# Side-chain replacements in a nanobody against a Citrobacter monooxygenase

The target was antibiotic biosynthesis monooxygenase from Citrobacter.

Target sequence: MENTQLLVIAHYYSRQGMGDKVNEELRLLAQASRQEPENIAYEFFRSTEDGDRFVIIETYRCEQGLEIHRQTEHFQRIGVGIINPLLERKEVKSFLTHADAPRS

Starting nanobody, numbered sequentially along the chain: EVQLVESGGGVVQPGRSLRLSCAASGFTFSNYSMHWVRQAPGKGLEWIGNIFKGGATNYNPSLKSLVTISRDDSTNTLYLQMNSLRAEDTAIYYCARADYYYDDGYEYNEDIDYWGKGTLVTVSS

The predicted pose of the binder on its target:
Amino acid sequence: MENTQLLVIAHYYSRQGMGDKVNEELRLLAQASRQEPENIAYEFFRSTEDGDRFVIIETYRCEQGLEIHRQTEHFQRIGVGIINPLLERKEVKSFLTHADAPRS
Amino acid sequence: EVQLVESGGGVVQPGRSLRLSCAASGFTFSNYSMHWVRQAPGKGLEWIGNIFKGGATNYNPSLKSLVTISRDDSTNTLYLQMNSLRAEDTAIYYCARADYYYDDGYEYNEDIDYWGKGTLVTVSS
């Protein structure tokens, strides 16, 4: 059996004109999230065609990684407390993925 | 109908302490995370902190030494204790409910889905 990881893809749709503030806060959120023990990667991208649109790609070592991420101080403060009120909507999708088994 | 009603606001002198309450109704309070957020005059929203349904808390680092959030699930009440109030703490204080939800197999982040009307705290000598 291959090792199972969690891939998370989030689409953020900022309220009109809020993209610069969301970008600033996403930088802070990404930096803190990469310090989580279960986080493998946390990257975000701003649309070149719509400065209010973002995609965030997150990878965690296990299925519980997203739940742990959501319980952190930085997610509750930055994600829930600052970014989410600046969004008109968001879509978050997660996928269980398989990585090659490590060899010794 | 979901209702969140804040109370305990008013005019207080600098240096005093104040406890705000948020009475919840229309949902099973013990199943939800709750937040306190404030808005000073002419400013954006400032997140104060949250309390999970299990009682664990997170606080805005800039306010951590000044505030305490608690909940009483037997009376469906959320509390915010504020100490050593200063003029910059003048704001409308809101309680808010957060929940998980799913859409067509997608998992949304935990989001605030209901806000109270707020209670005004004015810190003035």
């Amino acid at each position: 059996m291959e090792n199972t990881q969690l891939l998370v893809i989030a689409h953020y749709y900022s309220r009109q004109g809020m993209g610069d503030k969301v970008n600033e806060e996403l930088r802070l959120l990404a930096q803190a999230s990469r310090q989580e023990p279960e986080n493998i990667a946390y990257e975000f991208f701003r649309s070149t065609e719509d400065g209010d649109r973002f995609v965030i790609i997150e990878t965690y070592r296990c299925e519980q990684g997203l739940e742990i991420h959501r319980q952190t101080e930085h997610f509750q403060r930055i994600g829930v407390g600052i970014i989410n009120p600046l969004l008109e909507r968001k879509e978050v999708k997660s996928f269980l993925t398989h990585a090659d088994a490590p060899r010794s | 109908e979901v209702q969140l009603v804040e109370s305990g606001g008013g005019v207080v002198q600098p240096g005093r302490s104040l406890r705000l309450s948020c009475a919840a109704s229309g949902f099973t309070f013990s199943n939800y995370s709750m937040h306190w957020v404030r808005q000073a005059p002419g400013k954006g929203l400032e997140w104060i902190g949250n309390i999970f349904k299990g009682g664990a808390t997170n606080y805005n680092p800039s306010l951590k030494s000044l505030v305490t959030i608690s909940r009483d699930d037997s009376t469906n009440t959320l509390y915010l204790q504020m100490n050593s109030l200063r003029a910059e703490d003048t704001a409308i204080y809101y309680c808010a409910r957060a929940d998980y939800y799913y859409d067509d197999g997608y998992e949304y982040n935990e989001d605030i889905d209901y806000w109270g009307k707020g209670t005004l705290v004015t810190v003035s000598s």

All structures and binding changes here were computational predictions, not measurements.

## 1. Asn50His

On a first pass, Asn50His seemed to hurt predicted binding. In the starting design, the initial template, this CDR2 asparagine hydrogen-bonded to and rested against target Gln76. The variant could not be placed confidently, perhaps because a ring fitted poorly where a small amide had sat.

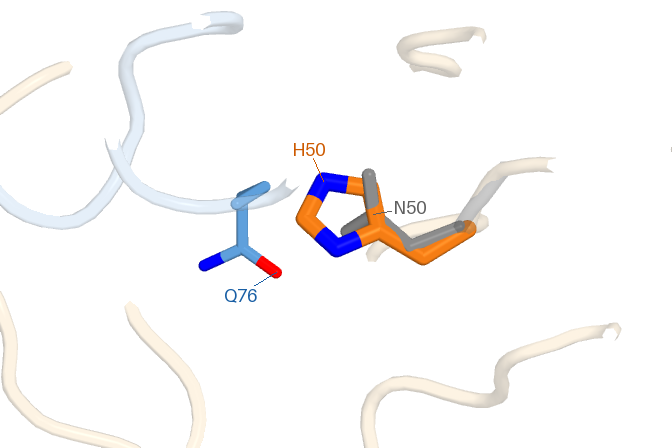
Asn50His overlaid on the template's pose, with the old side chain gray, the new one orange and target Gln76 blue. Throughout, dashed lines are the polar contacts of just the one model drawn; the discussion ignores those that don't recur across predictions.

## 2. Tyr106Leu

The Tyr106Leu change was predicted to hurt binding. This CDR3 tyrosine had no steady contact with the target, yet leucine left the binding arrangement uncertain. The contacts did not explain the loss.

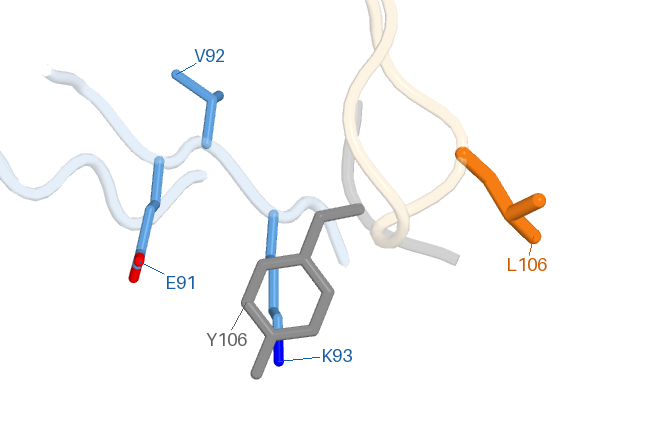
Tyr106Leu beside target Glu91, Val92 and Lys93.

## 3. Tyr100Asp

In the model, Tyr100Asp made the binder less sticky toward the target. Tyr100, in CDR3, had no persistent target partner, and aspartate yielded no reliable complex. No specific lost contact accounted for the cost of trading a ring for a short acid.

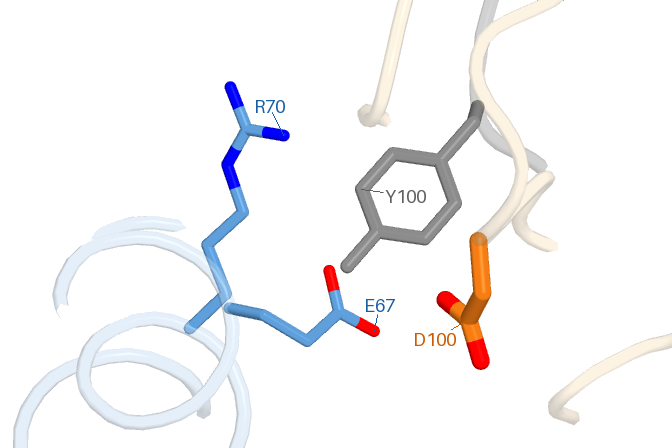
Tyr100Asp on the template's pose, near target Glu67 and Arg70.

## 4. Asn58Phe

With Asn58Phe, predicted binding weakened. The CDR2 asparagine had hydrogen-bonded to the backbone of target Gln71 and leaned on Glu73. Phenylalanine's side chain could not supply that bond, which may explain why the variant found no convincing placement.

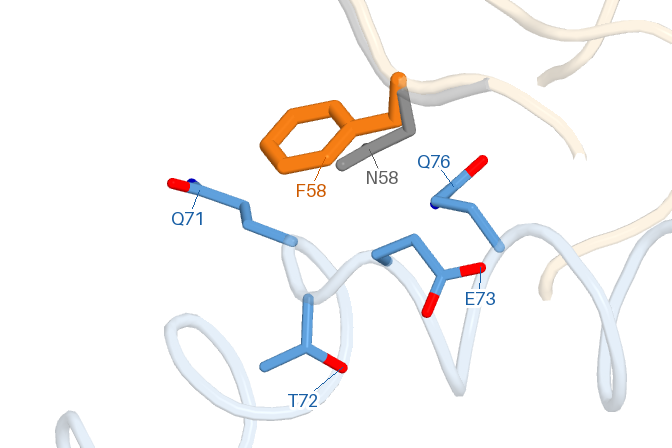
Asn58Phe on the template's pose, near target Gln71 and Glu73.

## 5. Glu110Arg

Next came Glu110Arg, and computed binding worsened. The CDR3 glutamate had accepted a hydrogen bond from target Gln76, whereas arginine gave no dependable pose. A longer, positive side chain probably suited this site poorly.

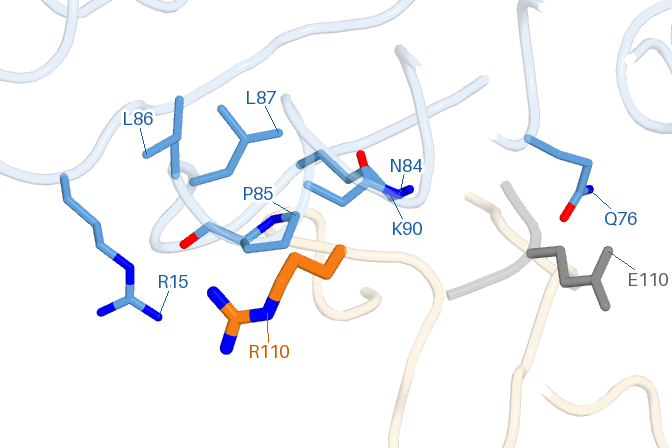
Glu110Arg on the template's pose, near target Gln76, Asn84 and Lys90.

## 6. Asn109Glu

Asn109Glu seemed binding-neutral in the prediction. The CDR3 asparagine had only grazed target Arg70, Lys90 and Val92. Glutamate packed against all three and Phe75, and formed a salt bridge with Lys90. That lysine also gained a hydrogen bond with the backbone of binder Glu110 and contact with binder Asp111. The extra contacts brought no clear advantage, so the template kept Asn109.

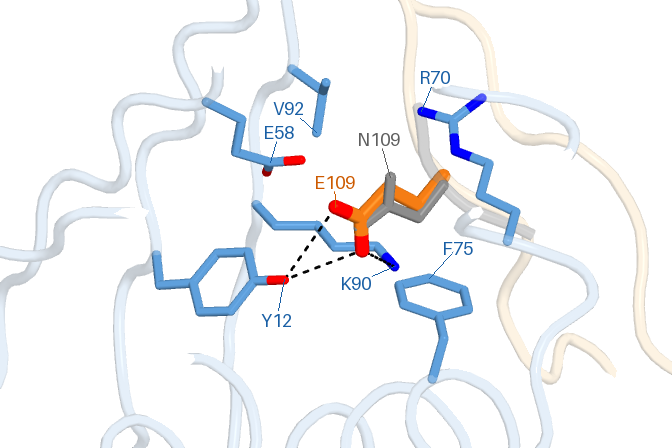
Asn109Glu among target Arg70, Phe75, Lys90 and Val92.

## 7. His35Phe

The His35Phe replacement hurt modelled binding. His35, in CDR1, had rested against target Val80. Although phenylalanine would ordinarily suit a valine neighbour, no trustworthy complex emerged, suggesting that histidine's smaller size or polarity mattered.

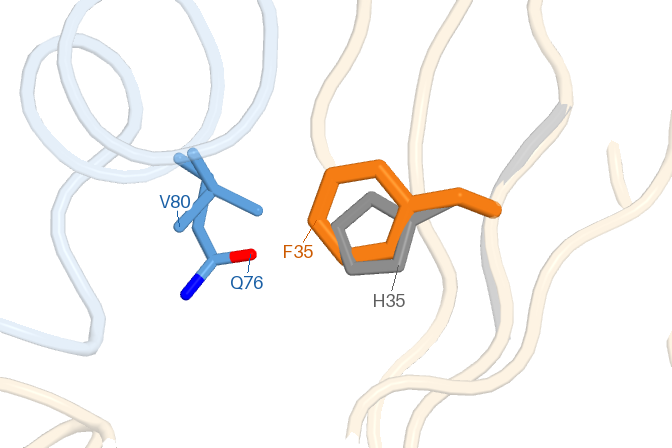
His35Phe on the template's pose, near target Gln76 and Val80.

## 8. Asn109Val

Asn109Val was predicted to render the binder less sticky. Asparagine's glancing contacts with target Arg70, Lys90 and Val92 gave way to an uncertain pose. Since glutamate had been tolerated, valine's branching or lack of polarity may have been the difficulty.

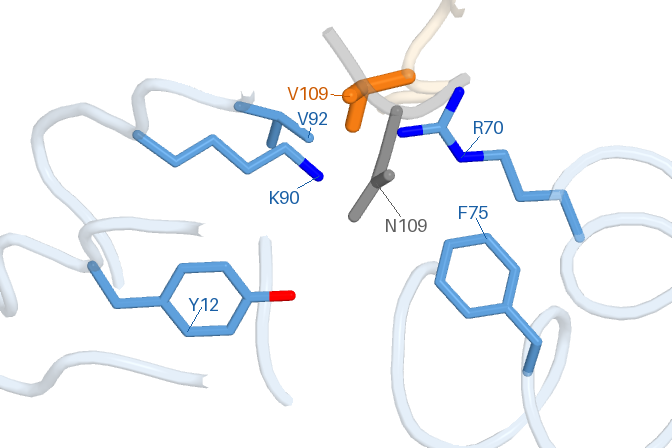
Asn109Val among target Arg70, Phe75, Lys90 and Val92.

## 9. Asn50Gln

With Asn50Gln, computed binding weakened. Glutamine retained the amide that had bonded to target Gln76 but added a methylene, and the binder's placement became doubtful. Together with the histidine result, this suggested a need for asparagine's short reach.

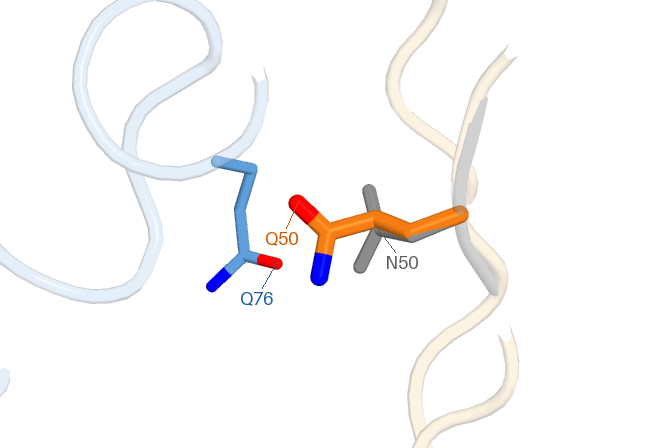
Asn50Gln on the template's pose, beside target Gln76.

## 10. Tyr108Gln

For Tyr108Gln, the predicted consequence was poorer binding. This CDR3 residue had hydrogen-bonded to target Arg70 through its own backbone, which glutamine could in principle also do. The variant nevertheless lacked a reliable pose, so the ring may have helped position the loop.

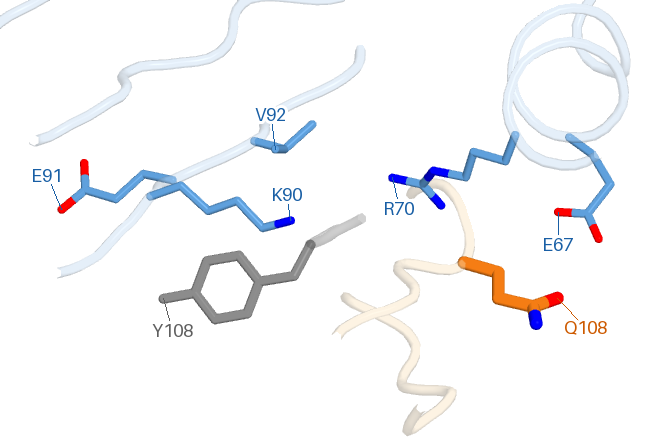
Tyr108Gln on the template's pose, near target Glu67, Arg70 and Val92.

## 11. Asn109Gln

Asn109Gln seemed to hurt binding in the model. Where asparagine had brushed target Arg70, Lys90 and Val92, glutamine gave no well-defined complex. Glutamate, of similar size, had been neutral, hinting that extra length was tolerated only with a negative charge to pair with Lys90.

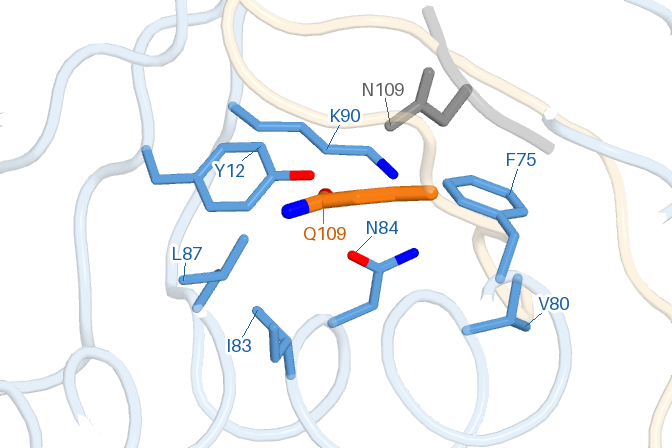
Asn109Gln on the template's pose, near target Phe75, Asn84 and Lys90.

## 12. Phe52Tyr

The Phe52Tyr change hurt predicted binding. The CDR2 phenylalanine had lain against target Gln71 and Gln76, while the tyrosine variant could not be positioned with confidence. Its hydroxyl may have lacked room or a partner. The starting design remained the template.

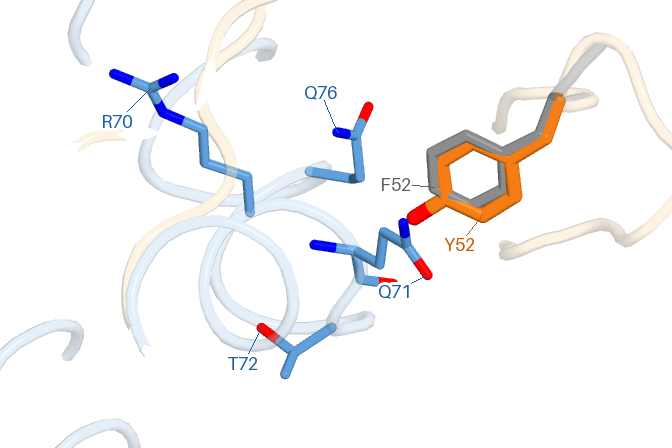
Phe52Tyr on the template's pose, near target Arg70, Gln71 and Gln76.

## 13. Glu107Tyr

In the model, Glu107Tyr made the binder stickier toward the target. This CDR3 position gave up a salt bridge with target Arg70 and instead packed against Leu66, on a helix. Covering that nonpolar side chain was apparently worth more than the charge pair. The variant became the template.

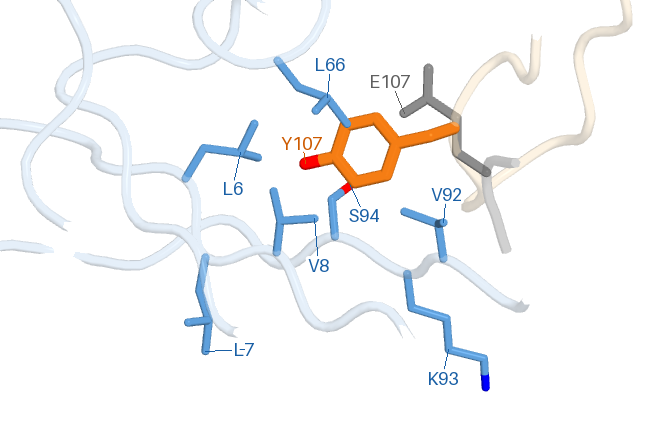
Glu107Tyr near target Leu6, Leu66, Val92 and Lys93.

## 14. Glu110Asn

With Glu110Asn, predicted binding weakened sharply relative to the new template. Glutamate had hydrogen-bonded to target Gln76, whereas the shorter, neutral asparagine produced no credible pose. Arginine had also fared worse here, so negative charge, suitable reach or both probably mattered.

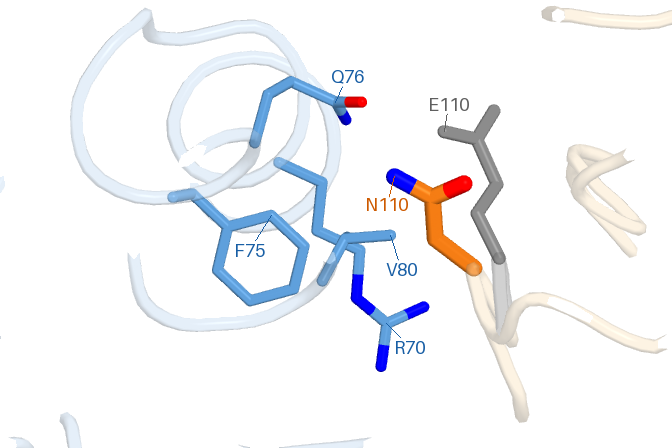
Glu110Asn near target Arg70, Phe75, Gln76 and Val80.

## 15. Ile112Val

Next was Ile112Val, and modelled binding worsened greatly. The CDR3 isoleucine had sat against target Val80. Removing just one carbon left the complex uncertain, possibly because valine could not fill the same space.

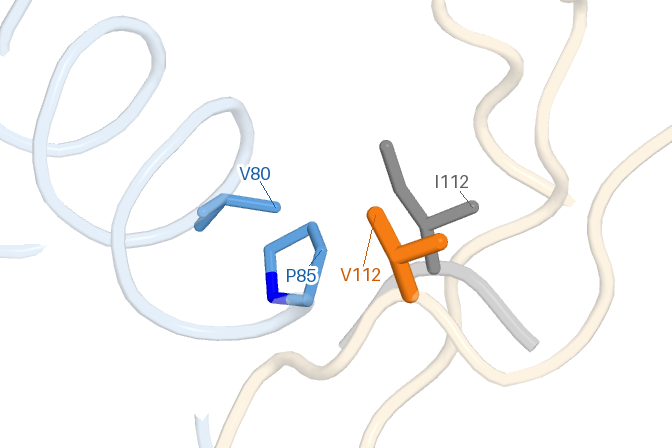
Ile112Val beside target Val80 and Pro85.

## 16. Ile112Phe

Ile112Phe seemed to hurt predicted binding severely. Isoleucine's contact with target Val80 again gave way to an unreliable placement. With both smaller and larger hydrophobic residues faring badly, the position appeared to require a particular shape. The template kept Ile112.

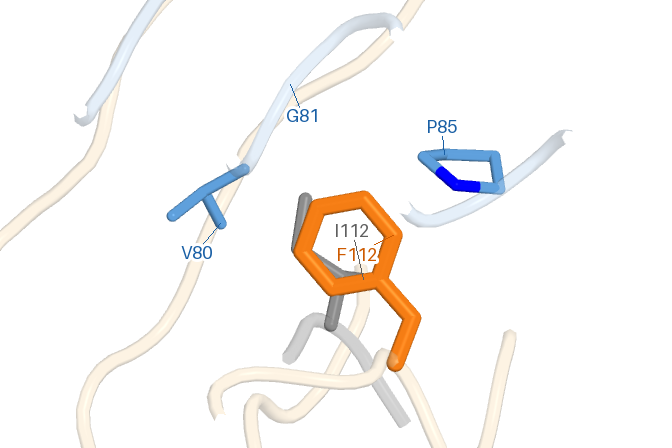
Ile112Phe beside target Val80, Gly81 and Pro85.

## 17. Ser33Asp

The Ser33Asp replacement helped computed binding. The CDR1 serine had made no consistent target contact, but aspartate formed a salt bridge with target Arg70, plausibly restoring the charge pairing given up with binder Glu107.

CDR3 contacts also shifted. Binder Tyr107 moved from target Leu66 to Glu91, binder Tyr108 took up Leu66, and binder Glu110 met Arg70, while binder Tyr106 lost its packing with target Lys93. This variant, which also carried Glu107Tyr, became the template.

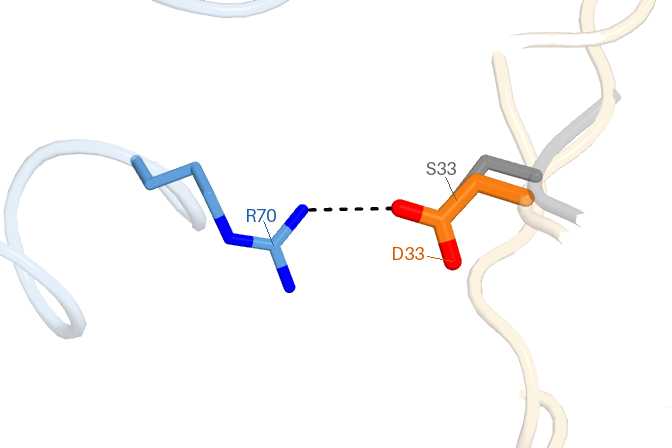
Ser33Asp beside target Arg70.

## 18. Asp104Pro

With Asp104Pro, predicted binding improved. The CDR3 aspartate had lacked a steady partner, whereas proline rested against target Glu63. Binder Tyr102 gained a hydrogen bond to Glu63 and packed against both it and target Leu66. Packing was lost between binder Tyr107 and target Glu91 and Val92, and between binder Glu110 and target Arg70.

Proline may have stiffened the loop in a useful shape, or removed repulsion between two acids. The replacement was kept.

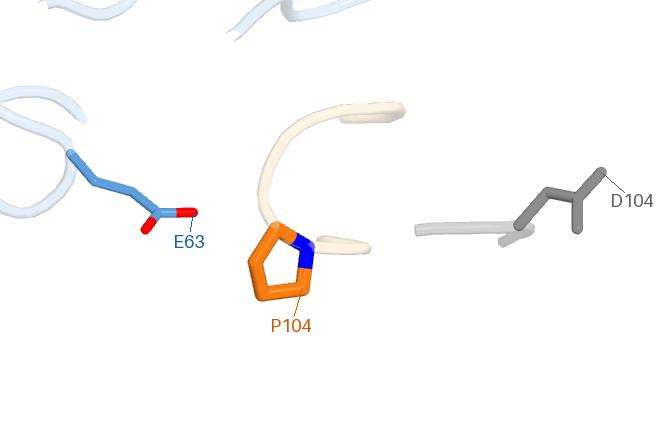
Asp104Pro beside target Glu63, with the previous binder overlaid on the new pose.

## The final design and what the predictions favored

The best design combined Ser33Asp, Asp104Pro and Glu107Tyr. Its predicted binding ranked far above the start's, although its interface was modelled with only moderate confidence.

Final sequence: EVQLVESGGGVVQPGRSLRLSCAASGFTFSNYDMHWVRQAPGKGLEWIGNIFKGGATNYNPSLKSLVTISRDDSTNTLYLQMNSLRAEDTAIYYCARADYYYDPGYYYNEDIDYWGKGTLVTVSS

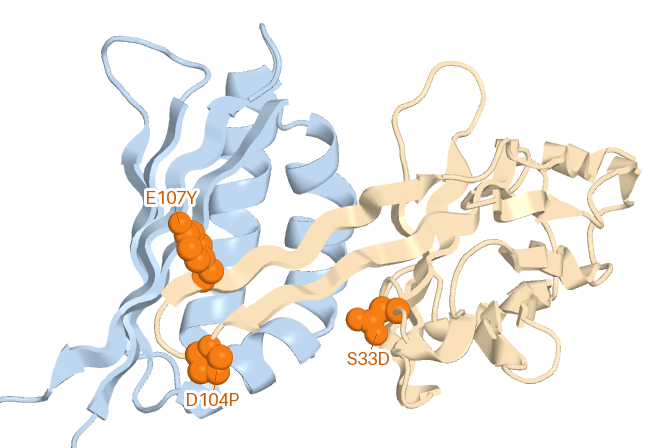
The final complex, with the target pale blue, the binder pale orange, and the Ser33Asp, Asp104Pro and Glu107Tyr side chains as orange spheres.

The predictions favored a closely fitted core against the target's largely helical stretch from Gln71 to Gly81. Binder Asn50, Phe52 and Glu110 surrounded target Gln76 with a short amide, a plain aromatic ring and an acid. Binder Asn58 bonded to the target backbone, and binder His35 and Ile112 covered target Val80. Framework Trp47, Asn60 and Pro61 touched target Arg77 but were never varied.

Around that core, the model favored acids at binder positions 33 and 110, both finally paired with target Arg70, and proline at 104 against target Glu63. The CDR3 tyrosines spread across the target: Tyr100 reached Glu67, Tyr102 met Glu63 and Leu66, Tyr106 bonded backbone to backbone with Ser94, Tyr107 lay against Lys93, and Tyr108 covered Leu66, Phe75 and Val92. Binder position 109, beside target Lys90, accepted asparagine or glutamate.

The predictions argued against resizing binder Asn50 or Ile112, removing the acid at 110, putting phenylalanine at 35 or 58, adding a hydroxyl at 52, or using valine or glutamine at 109. They also disfavored the nonaromatic replacements tried at 100, 106 and 108, even where the tyrosine had initially shown no steady target contact.